The starting design is a 78-residue helical minibinder set against an archaeal protein, the transcription regulator TrmB N-terminal domain-containing protein.

Target: MYEYKLNLQKVTEQLLKFGLTSNQAKIYIYLGKYGPRSAPEVFKALQLPRTETYFILNVLESRGIVTAELSSPTKYSALPLDQTLSTLVNTEKEKLDTLEQQKKDLIELWDKVPSYVIETNETKTEKMQTIQGNDAYT

Starting binder: NEEEEDELFPIASKANFYLSQILEDEEEAKKYDLEGLIKLAERMMKAIEKYVDKDEDFKGLYEKLKEYKEILKKLKAQ

Backbone model:
Amino acid sequence: MYEYKLNLQKVTEQLLKFGLTSNQAKIYIYLGKYGPRSAPEVFKALQLPRTETYFILNVLESRGIVTAELSSPTKYSALPLDQTLSTLVNTEKEKLDTLEQQKKDLIELWDKVPSYVIETNETKTEKMQTIQGNDAYT
Amino acid sequence: NEEEEDELFPIASKANFYLSQILEDEEEAKKYDLEGLIKLAERMMKAIEKYVDKDEDFKGLYEKLKEYKEILKKLKAQ
């Protein structure tokens, strides 16, 4: 029992590294281990607020790692872990690509800021103005 | 009934989620069919209103949908 809980905690913590919140990971793992479940079964078993549970199920569905089946009541299923991890890794790759573009854009913007605008502390006798050679970086 | 209530809550929650995602960025939200989104909020509010007095979670969803409707109206008026 306690060793089972320790492994569950380890899996939960690993999923955080893939971009899930703690409660998102808990719900995903529960569905993955117990199979299709209604949202009441989920929030009762995990002792989570009803509204938060539905919101998280919507988040997980929108990320493509949980599916909802039209039944009465609606049942939610976790996609297999290997497919889920691939999906989450691809999401992180997209975020990285965005950051790389933002880095490039920020560097270009920074090169357009004149050096004398940045200099606010002139305690020395030298008043050397350095015009940014922004074209030298590109 | 209880079966209708159990099916309606997920639908209302999904509508709420959908609107919340669109309204995260109000400039991008302006690119949507704002009148259609307002009608979506209004229709969902009408569908759940009979549960608002007896179920605080439905009340919470109703109030959020109302909030989103007002934001959408402001964006449309711009």
């Amino acid at each position: 029992m306690y060793e089972y809980k320790l492994n569950l905690q380890k899996v939960t913590e690993q999923l955080l590294k893939f971009g899930l919140t703690s409660n998102q990971a808990k719900i995903y793992i529960y569905l993955g281990k117990y199979g299709p479940r209604s949202a009441p079964e989920v929030f009762k078993a995990l002792q989570l607020p009803r509204t938060e549970t539905y919101f998280i199920l919507n988040v997980l569905e929108s990320r493509g790692i949980v599916t909802a089946e039209l039944s009465s009541p609606t049942k939610y299923s976790a996609l297999p872990l290997d497919q889920t991890l691939s999906t989450l890794v691809n999401t992180e790759k997209e975020k990285l690509d965005t950051l790389e573009q933002q880095k490039k854009d920020l560097i270009e913007l920074w090169d357009k800021v004149p050096s004398y605008v940045i200099e606010t502390n002139e305690t020395k006798t030298e008043k050397m103005q350095t015009i940014q050679g922004n074209d030298a970086y590109t | 009934n209880e079966e209708e209530e159990d099916e309606l809550f997920p639908i209302a929650s999904k509508a709420n989620f959908y609107l919340s995602q669109i309204l995260e960025d109000e400039e991008e939200a302006k690119k949507y069919d704002l009148e259609g989104l307002i009608k979506l909020a209004e229709r969902m509010m009408k569908a759940i209103e009979k549960y608002v007095d007896k179920d605080e979670d439905f009340k919470g969803l109703y109030e959020k949908l109302k909030e989103y409707k007002e934001i959408l109206k402001k964006l449309k008026a711009q």

All structures and effects on binding described here come from computation, not experiment.

The binder's first helix supplies most of the interface. Its F9, P10 and S13 gather around target Y54, while F17 rests against target F55, N58, V59 and S62. Binder K14 reaches target N58 and E61, and binder E7 hydrogen-bonds to S72 in a target loop. Farther along the binder, D55 and D57 form salt bridges with target R50. Each variant is built on, and compared with, the best design so far, called the template.

## Variant 1: E7P+F17I

Here is the call for E7P+F17I: predicted binding is sharply down. No reliable bound arrangement emerges, so the cause must be inferred. Proline cannot make E7's hydrogen bond to target S72, and isoleucine lacks the broad ring that F17 lays against target F55 and V59. Either swap could be responsible.

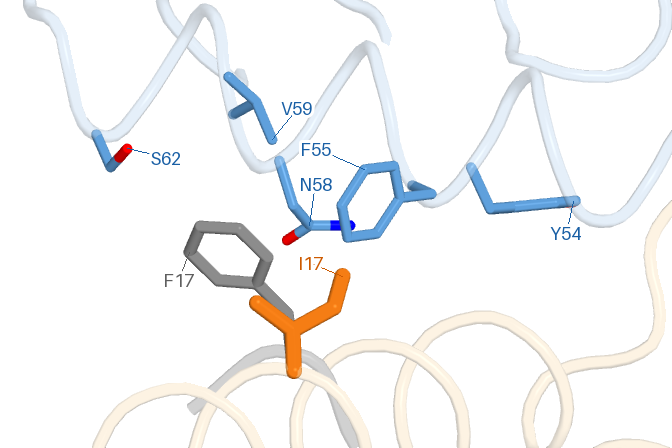
Binder F17I beside target Y54, F55, N58, V59 and S62, with the old side chain gray, the new one orange and target residues blue. Here and below, any dashes link polar atoms that lie close in one sampled model; the text follows the consensus of the predictions, so the two can differ.

## Variant 2: E7Q+F17N

The short version for E7Q+F17N: much worse binding is expected. The binder's placement is again uncertain. Glutamine can still hydrogen-bond, so suspicion falls mainly on the small, polar asparagine, a poor substitute for phenylalanine on a partly hydrophobic surface.

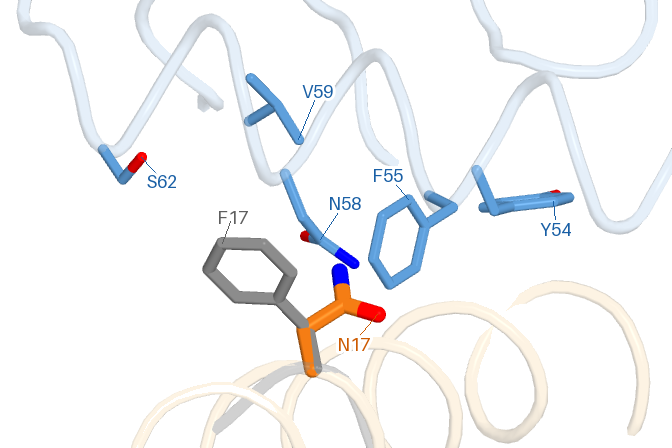
Binder F17N, overlaid on the earlier design's pose, with target Y54, F55, N58, V59 and S62.

## Variant 3: P10L+E56P

P10L+E56P appears beneficial to predicted binding. Leucine keeps proline's contact with target Y54 and extends to target T74, while position 56 makes no lasting contact before or after. Proline generally suits the start of a helix, as at 56, better than the interior, as at 10, so both swaps may contribute. This variant becomes the template.

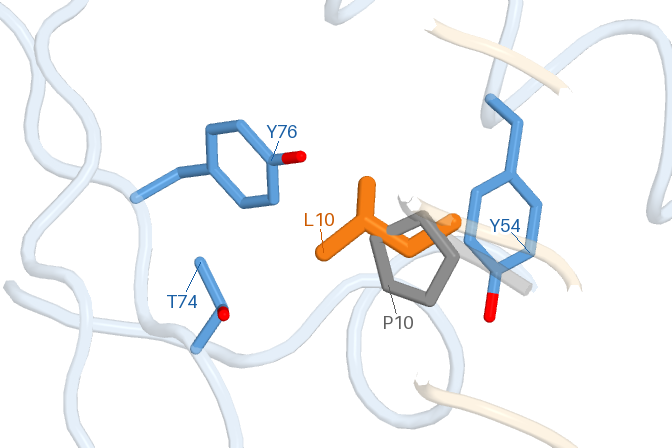
Binder P10L with target Y54, T74 and Y76.

## Variant 4: E2Q+E35Q

The call for E2Q+E35Q is that computed binding is up. These positions, in the binder's first and third helices, hold no steady contact with the target as either glutamate or glutamine, so direct contacts do not explain the gain. Reducing the binder's negative charge may play a part. Both swaps are carried forward.

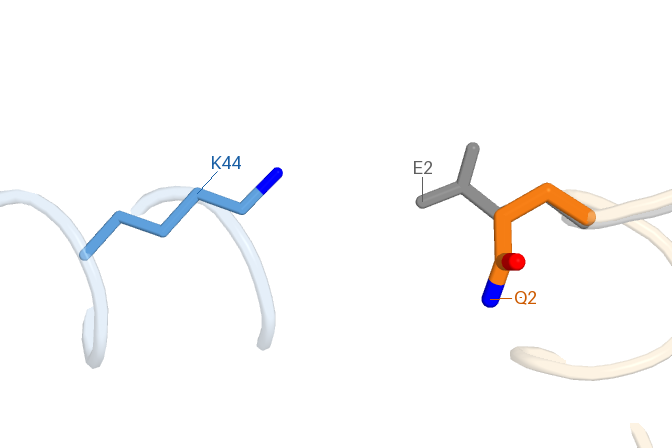
Binder E2Q with target K44.

## Variant 5: E7L+L10F

In short, E7L+L10F is predicted to bind far worse. In the current template, binder E7 hydrogen-bonds to target T74, and binder L10 nestles against target Y54, T74 and Y76. Leucine at 7 loses hold of the target, whereas phenylalanine at 10 keeps its neighbours and adds target L70. Hydrogen bonds from binder E3 to target S72 and binder S13 to target N58 also disappear. The extra packing apparently cannot repay the lost polar contacts.

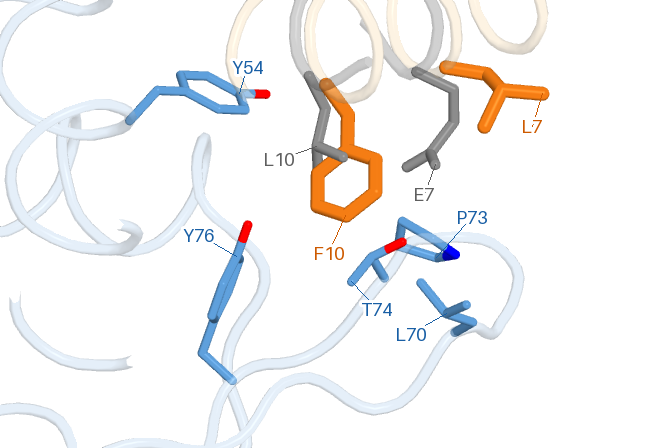
Binder E7L+L10F with target Y54, L70, P73, T74 and Y76.

## Variant 6: L8A+K14R+E24K

L8A+K14R+E24K appears to help modelled binding. Arginine preserves the salt bridge to target E61 but gives up lysine's hydrogen bond to target N58, and binder E7 loses a hydrogen bond to target T74. Positions 8 and 24 have no stable target partner before or after. The contacts offer no clear explanation, although the binder again becomes less negative. All three swaps enter the template.

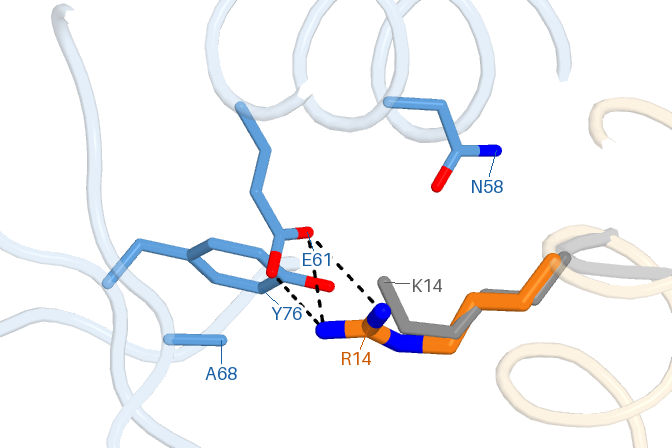
Binder K14R with target N58, E61, A68 and Y76.

## Variant 7: F17Y+D55N

Here is the call for F17Y+D55N: predicted binding is far down. The complex is too uncertain to read new contacts from. Tyrosine adds a hydroxyl that may fit poorly near target F55 and V59, and asparagine removes the charge that pairs the binder's loop with target R50.

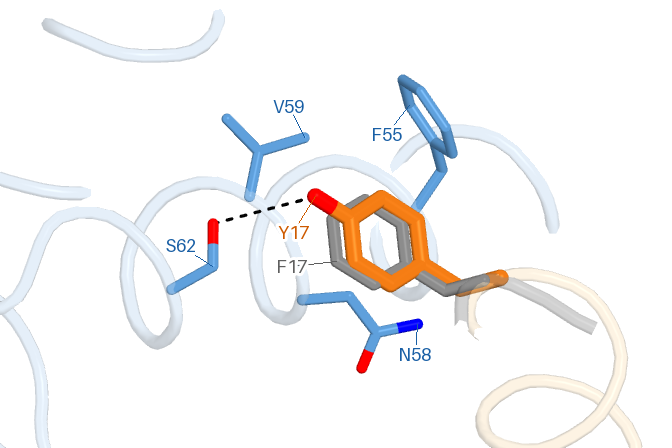
Binder F17Y with target F55, N58, V59 and S62.

## Variant 8: F9Y+R14A

The short version for F9Y+R14A: much weaker computed binding, with no dependable placement. In the template, binder F9 lies against target R50, T51 and Y54, where an added hydroxyl could disturb the fit. Alanine at 14 cannot form the salt bridge to target E61.

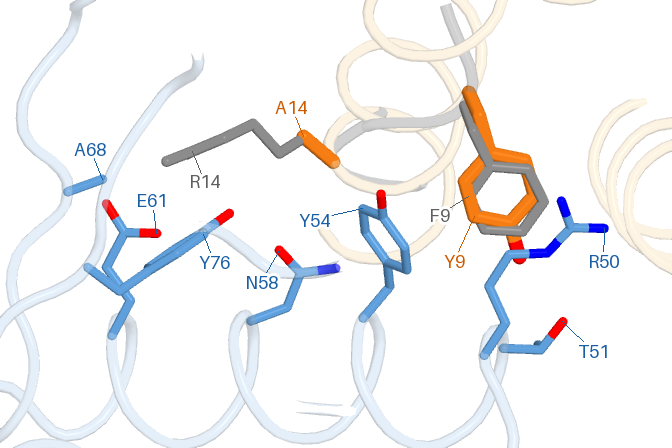
Binder F9Y+R14A, overlaid on the earlier design's pose, with target R50, T51, Y54, N58, E61, A68 and Y76.

## Variant 9: D55N+F58I

D55N+F58I appears highly detrimental to predicted binding. Both binder positions adjoin target R50 in the template, where D55 forms a salt bridge and F58 only grazes it. The variant has no trustworthy docked structure. Losing the charge is a plausible cause, though replacing the ring could also unsettle the binder's fourth helix.

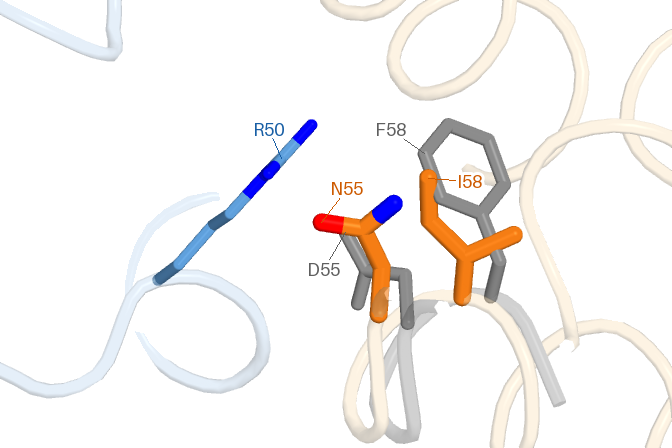
Binder D55N+F58I with target R50.

## Variant 10: L10M+F17M+D57E

For L10M+F17M+D57E, the call is that modelled binding falls steeply. Flexible methionines replace the side chains facing target Y54 and F55, and glutamate lengthens the acid that engages target R50 and T51. Hydrophobic character and charge survive, yet no convincing complex forms, which suggests that shape matters at one or more of these sites.

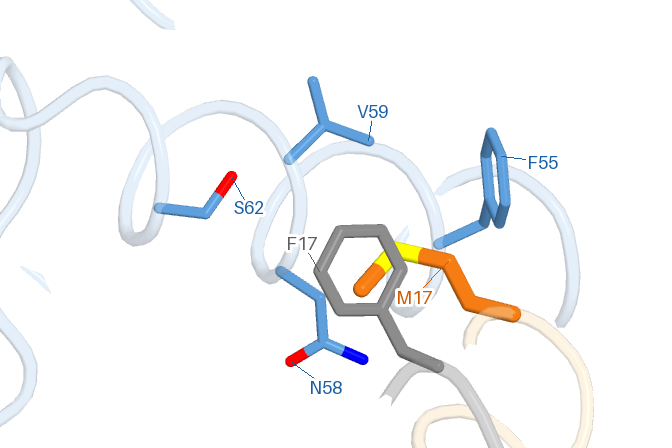
Binder F17M with target F55, N58, V59 and S62.

## Variant 11: D6E+D55H+F58L

In brief, D6E+D55H+F58L is expected to bind much worse. Binder D6 only brushes the target, while E6 rests on target P40, pairs with R50 and hydrogen-bonds to Y54. However, binder H55 and D57 are both left without salt bridges to target R50, and binder L58 has no steady contact. The new pairing does not seem to replace the original arrangement.

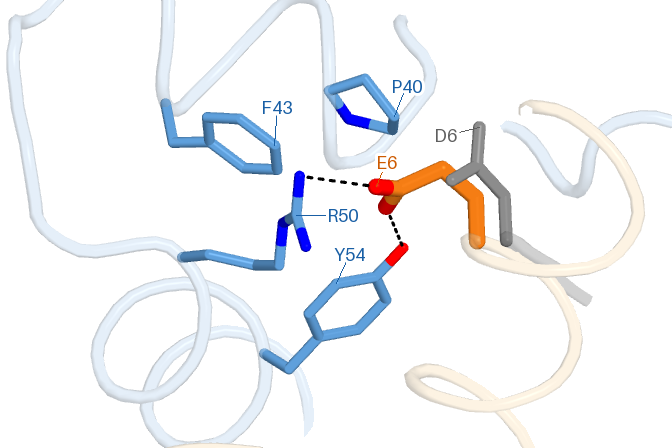
Binder D6E with target P40, F43, R50 and Y54.

## Variant 12: F17I+D55W

F17I+D55W appears very harmful to computed binding, and the binder's position is unresolved. Isoleucine again removes the ring facing target F55, while tryptophan puts a bulky, neutral group in place of an acid paired with target R50. Two separate anchors may be weakened at once.

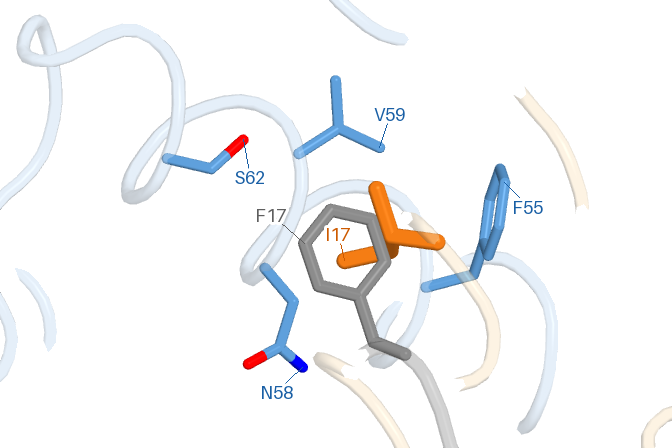
Binder F17I with target F55, N58, V59 and S62.

## Variant 13: F9W+R14V+D55W

Here is the call for F9W+R14V+D55W: predicted binding is heavily down. Without a credible bound structure, only chemistry offers clues. Tryptophan at 9 may crowd target T51 and Y54, and the other swaps remove charged partners of target E61 and R50.

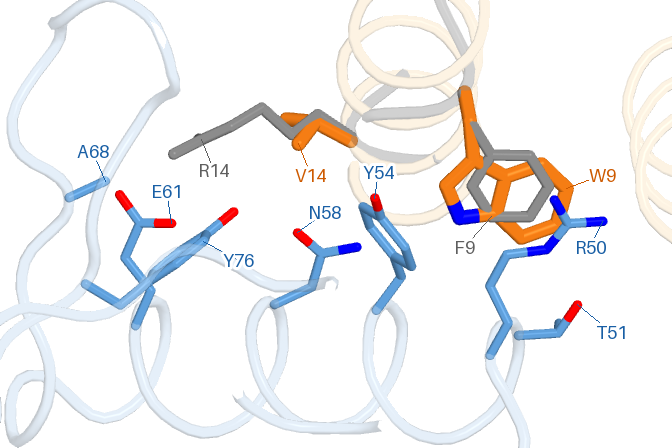
Binder F9W+R14V, overlaid on the earlier design's pose, with target R50, T51, Y54, N58, E61, A68 and Y76.

## Variant 14: E3I+F58G

The short version for E3I+F58G: far poorer modelled binding. Binder position 3 loses its faint contact with target S72 and P73, and binder position 58 now skims target T51 instead of R50. Elsewhere, binder E5 and D6 gain salt bridges to target R50, and binder D57 shifts its packing from R50 to T51. Binder F9 and L10 lose target T51 and Y76, respectively. Binder F58 may therefore support the interface indirectly, although its role is not isolated.

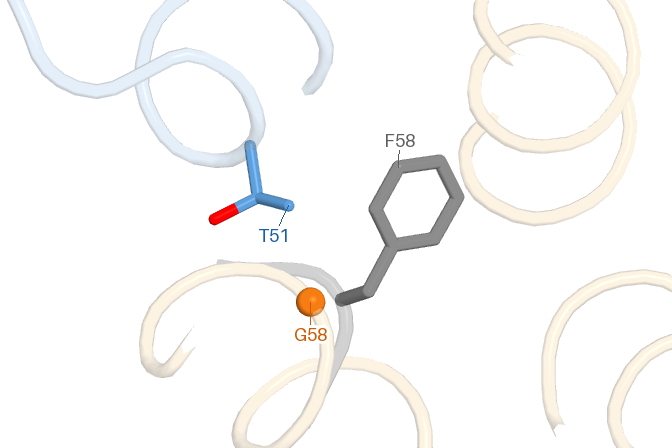
Binder F58G with target T51, the old binder overlaid on the new pose.

## Variant 15: R14K+M44G

R14K+M44G appears inconsequential for predicted binding. Lysine keeps the salt bridge to target E61 and restores the hydrogen bond to target N58, while binder position 44 remains without a steady contact. Binder L10 parts from target Y76, and binder D57 loses its hydrogen bond to target T51. Gains and losses may roughly cancel, and the template is unchanged.

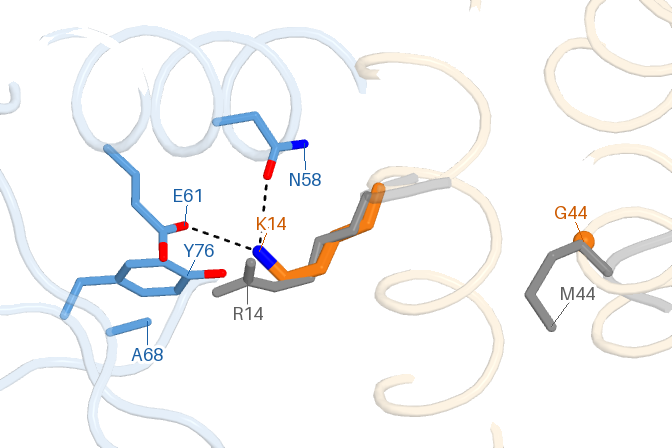
Binder R14K+M44G with target N58, E61, A68 and Y76.

## Variant 16: F9Y+S13N

The call for F9Y+S13N is that computed binding is down. Tyrosine stays against target Y54 and hydrogen-bonds to T51, but loses phenylalanine's packing against R50 and T51. Asparagine retains serine's contact with target Y54 and a hydrogen bond to N58, though the backbone hydrogen bond to N58 goes. Either loss could account for the decline.

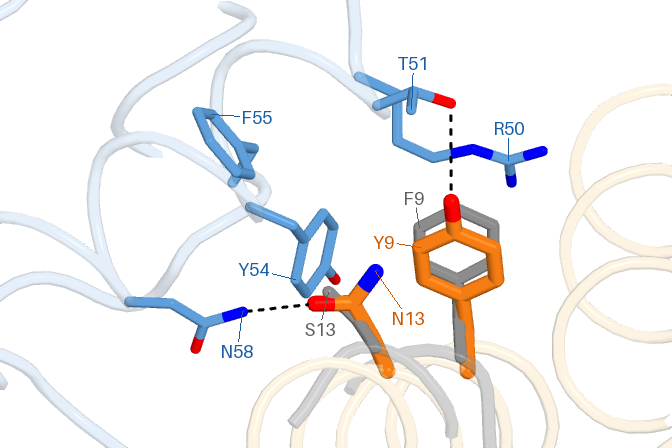
Binder F9Y+S13N with target R50, T51, Y54, F55 and N58.

## What the target wants

The best design overall is variant 6, which carries E2Q+L8A+P10L+K14R+E24K+E35Q+E56P. Its interface is modelled with confidence, and it is predicted to bind far better than the starting design.

Final binder: NQEEEDEAFLIASRANFYLSQILKDEEEAKKYDLQGLIKLAERMMKAIEKYVDKDPDFKGLYEKLKEYKEILKKLKAQ

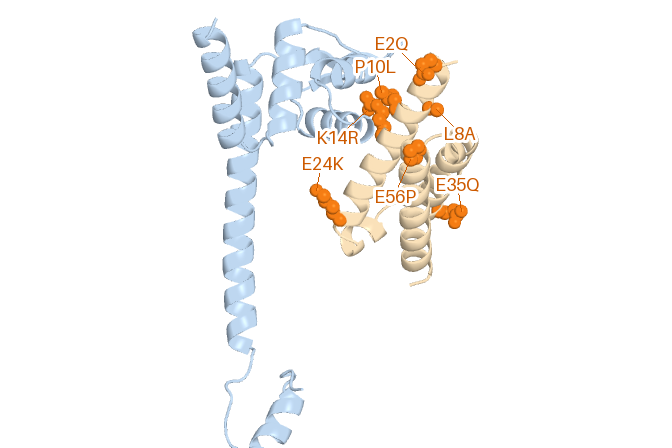
The final complex, with the target pale blue, the binder pale orange and side chains that differ from the start as orange spheres.

The predictions favor a binder helix with closely fitted hydrophobic side chains: phenylalanine at 9 against target R50, T51 and Y54, leucine at 10 against target Y54, T74 and Y76, and phenylalanine at 17 against target F55, N58, V59 and S62. Between them, a small serine at 13 hydrogen-bonds to target N58.

They also favor complementary charges around this core. Either arginine or lysine at binder position 14 appears to serve target E61, and aspartates at binder positions 55 and 57 hold target R50. Trimming negative charge outside the interface accompanies each predicted gain.

The predictions argue against replacing binder F17, even with tyrosine, against neutralizing positions 14 or 55, and against enlarging the side chains at 9 or 10. Binder F58 also seems worth keeping despite its slight contact. Because every variant combines swaps, these preferences are inferred from recurring patterns, and the evidence is most consistent for keeping the ring at 17 and the acid at 55.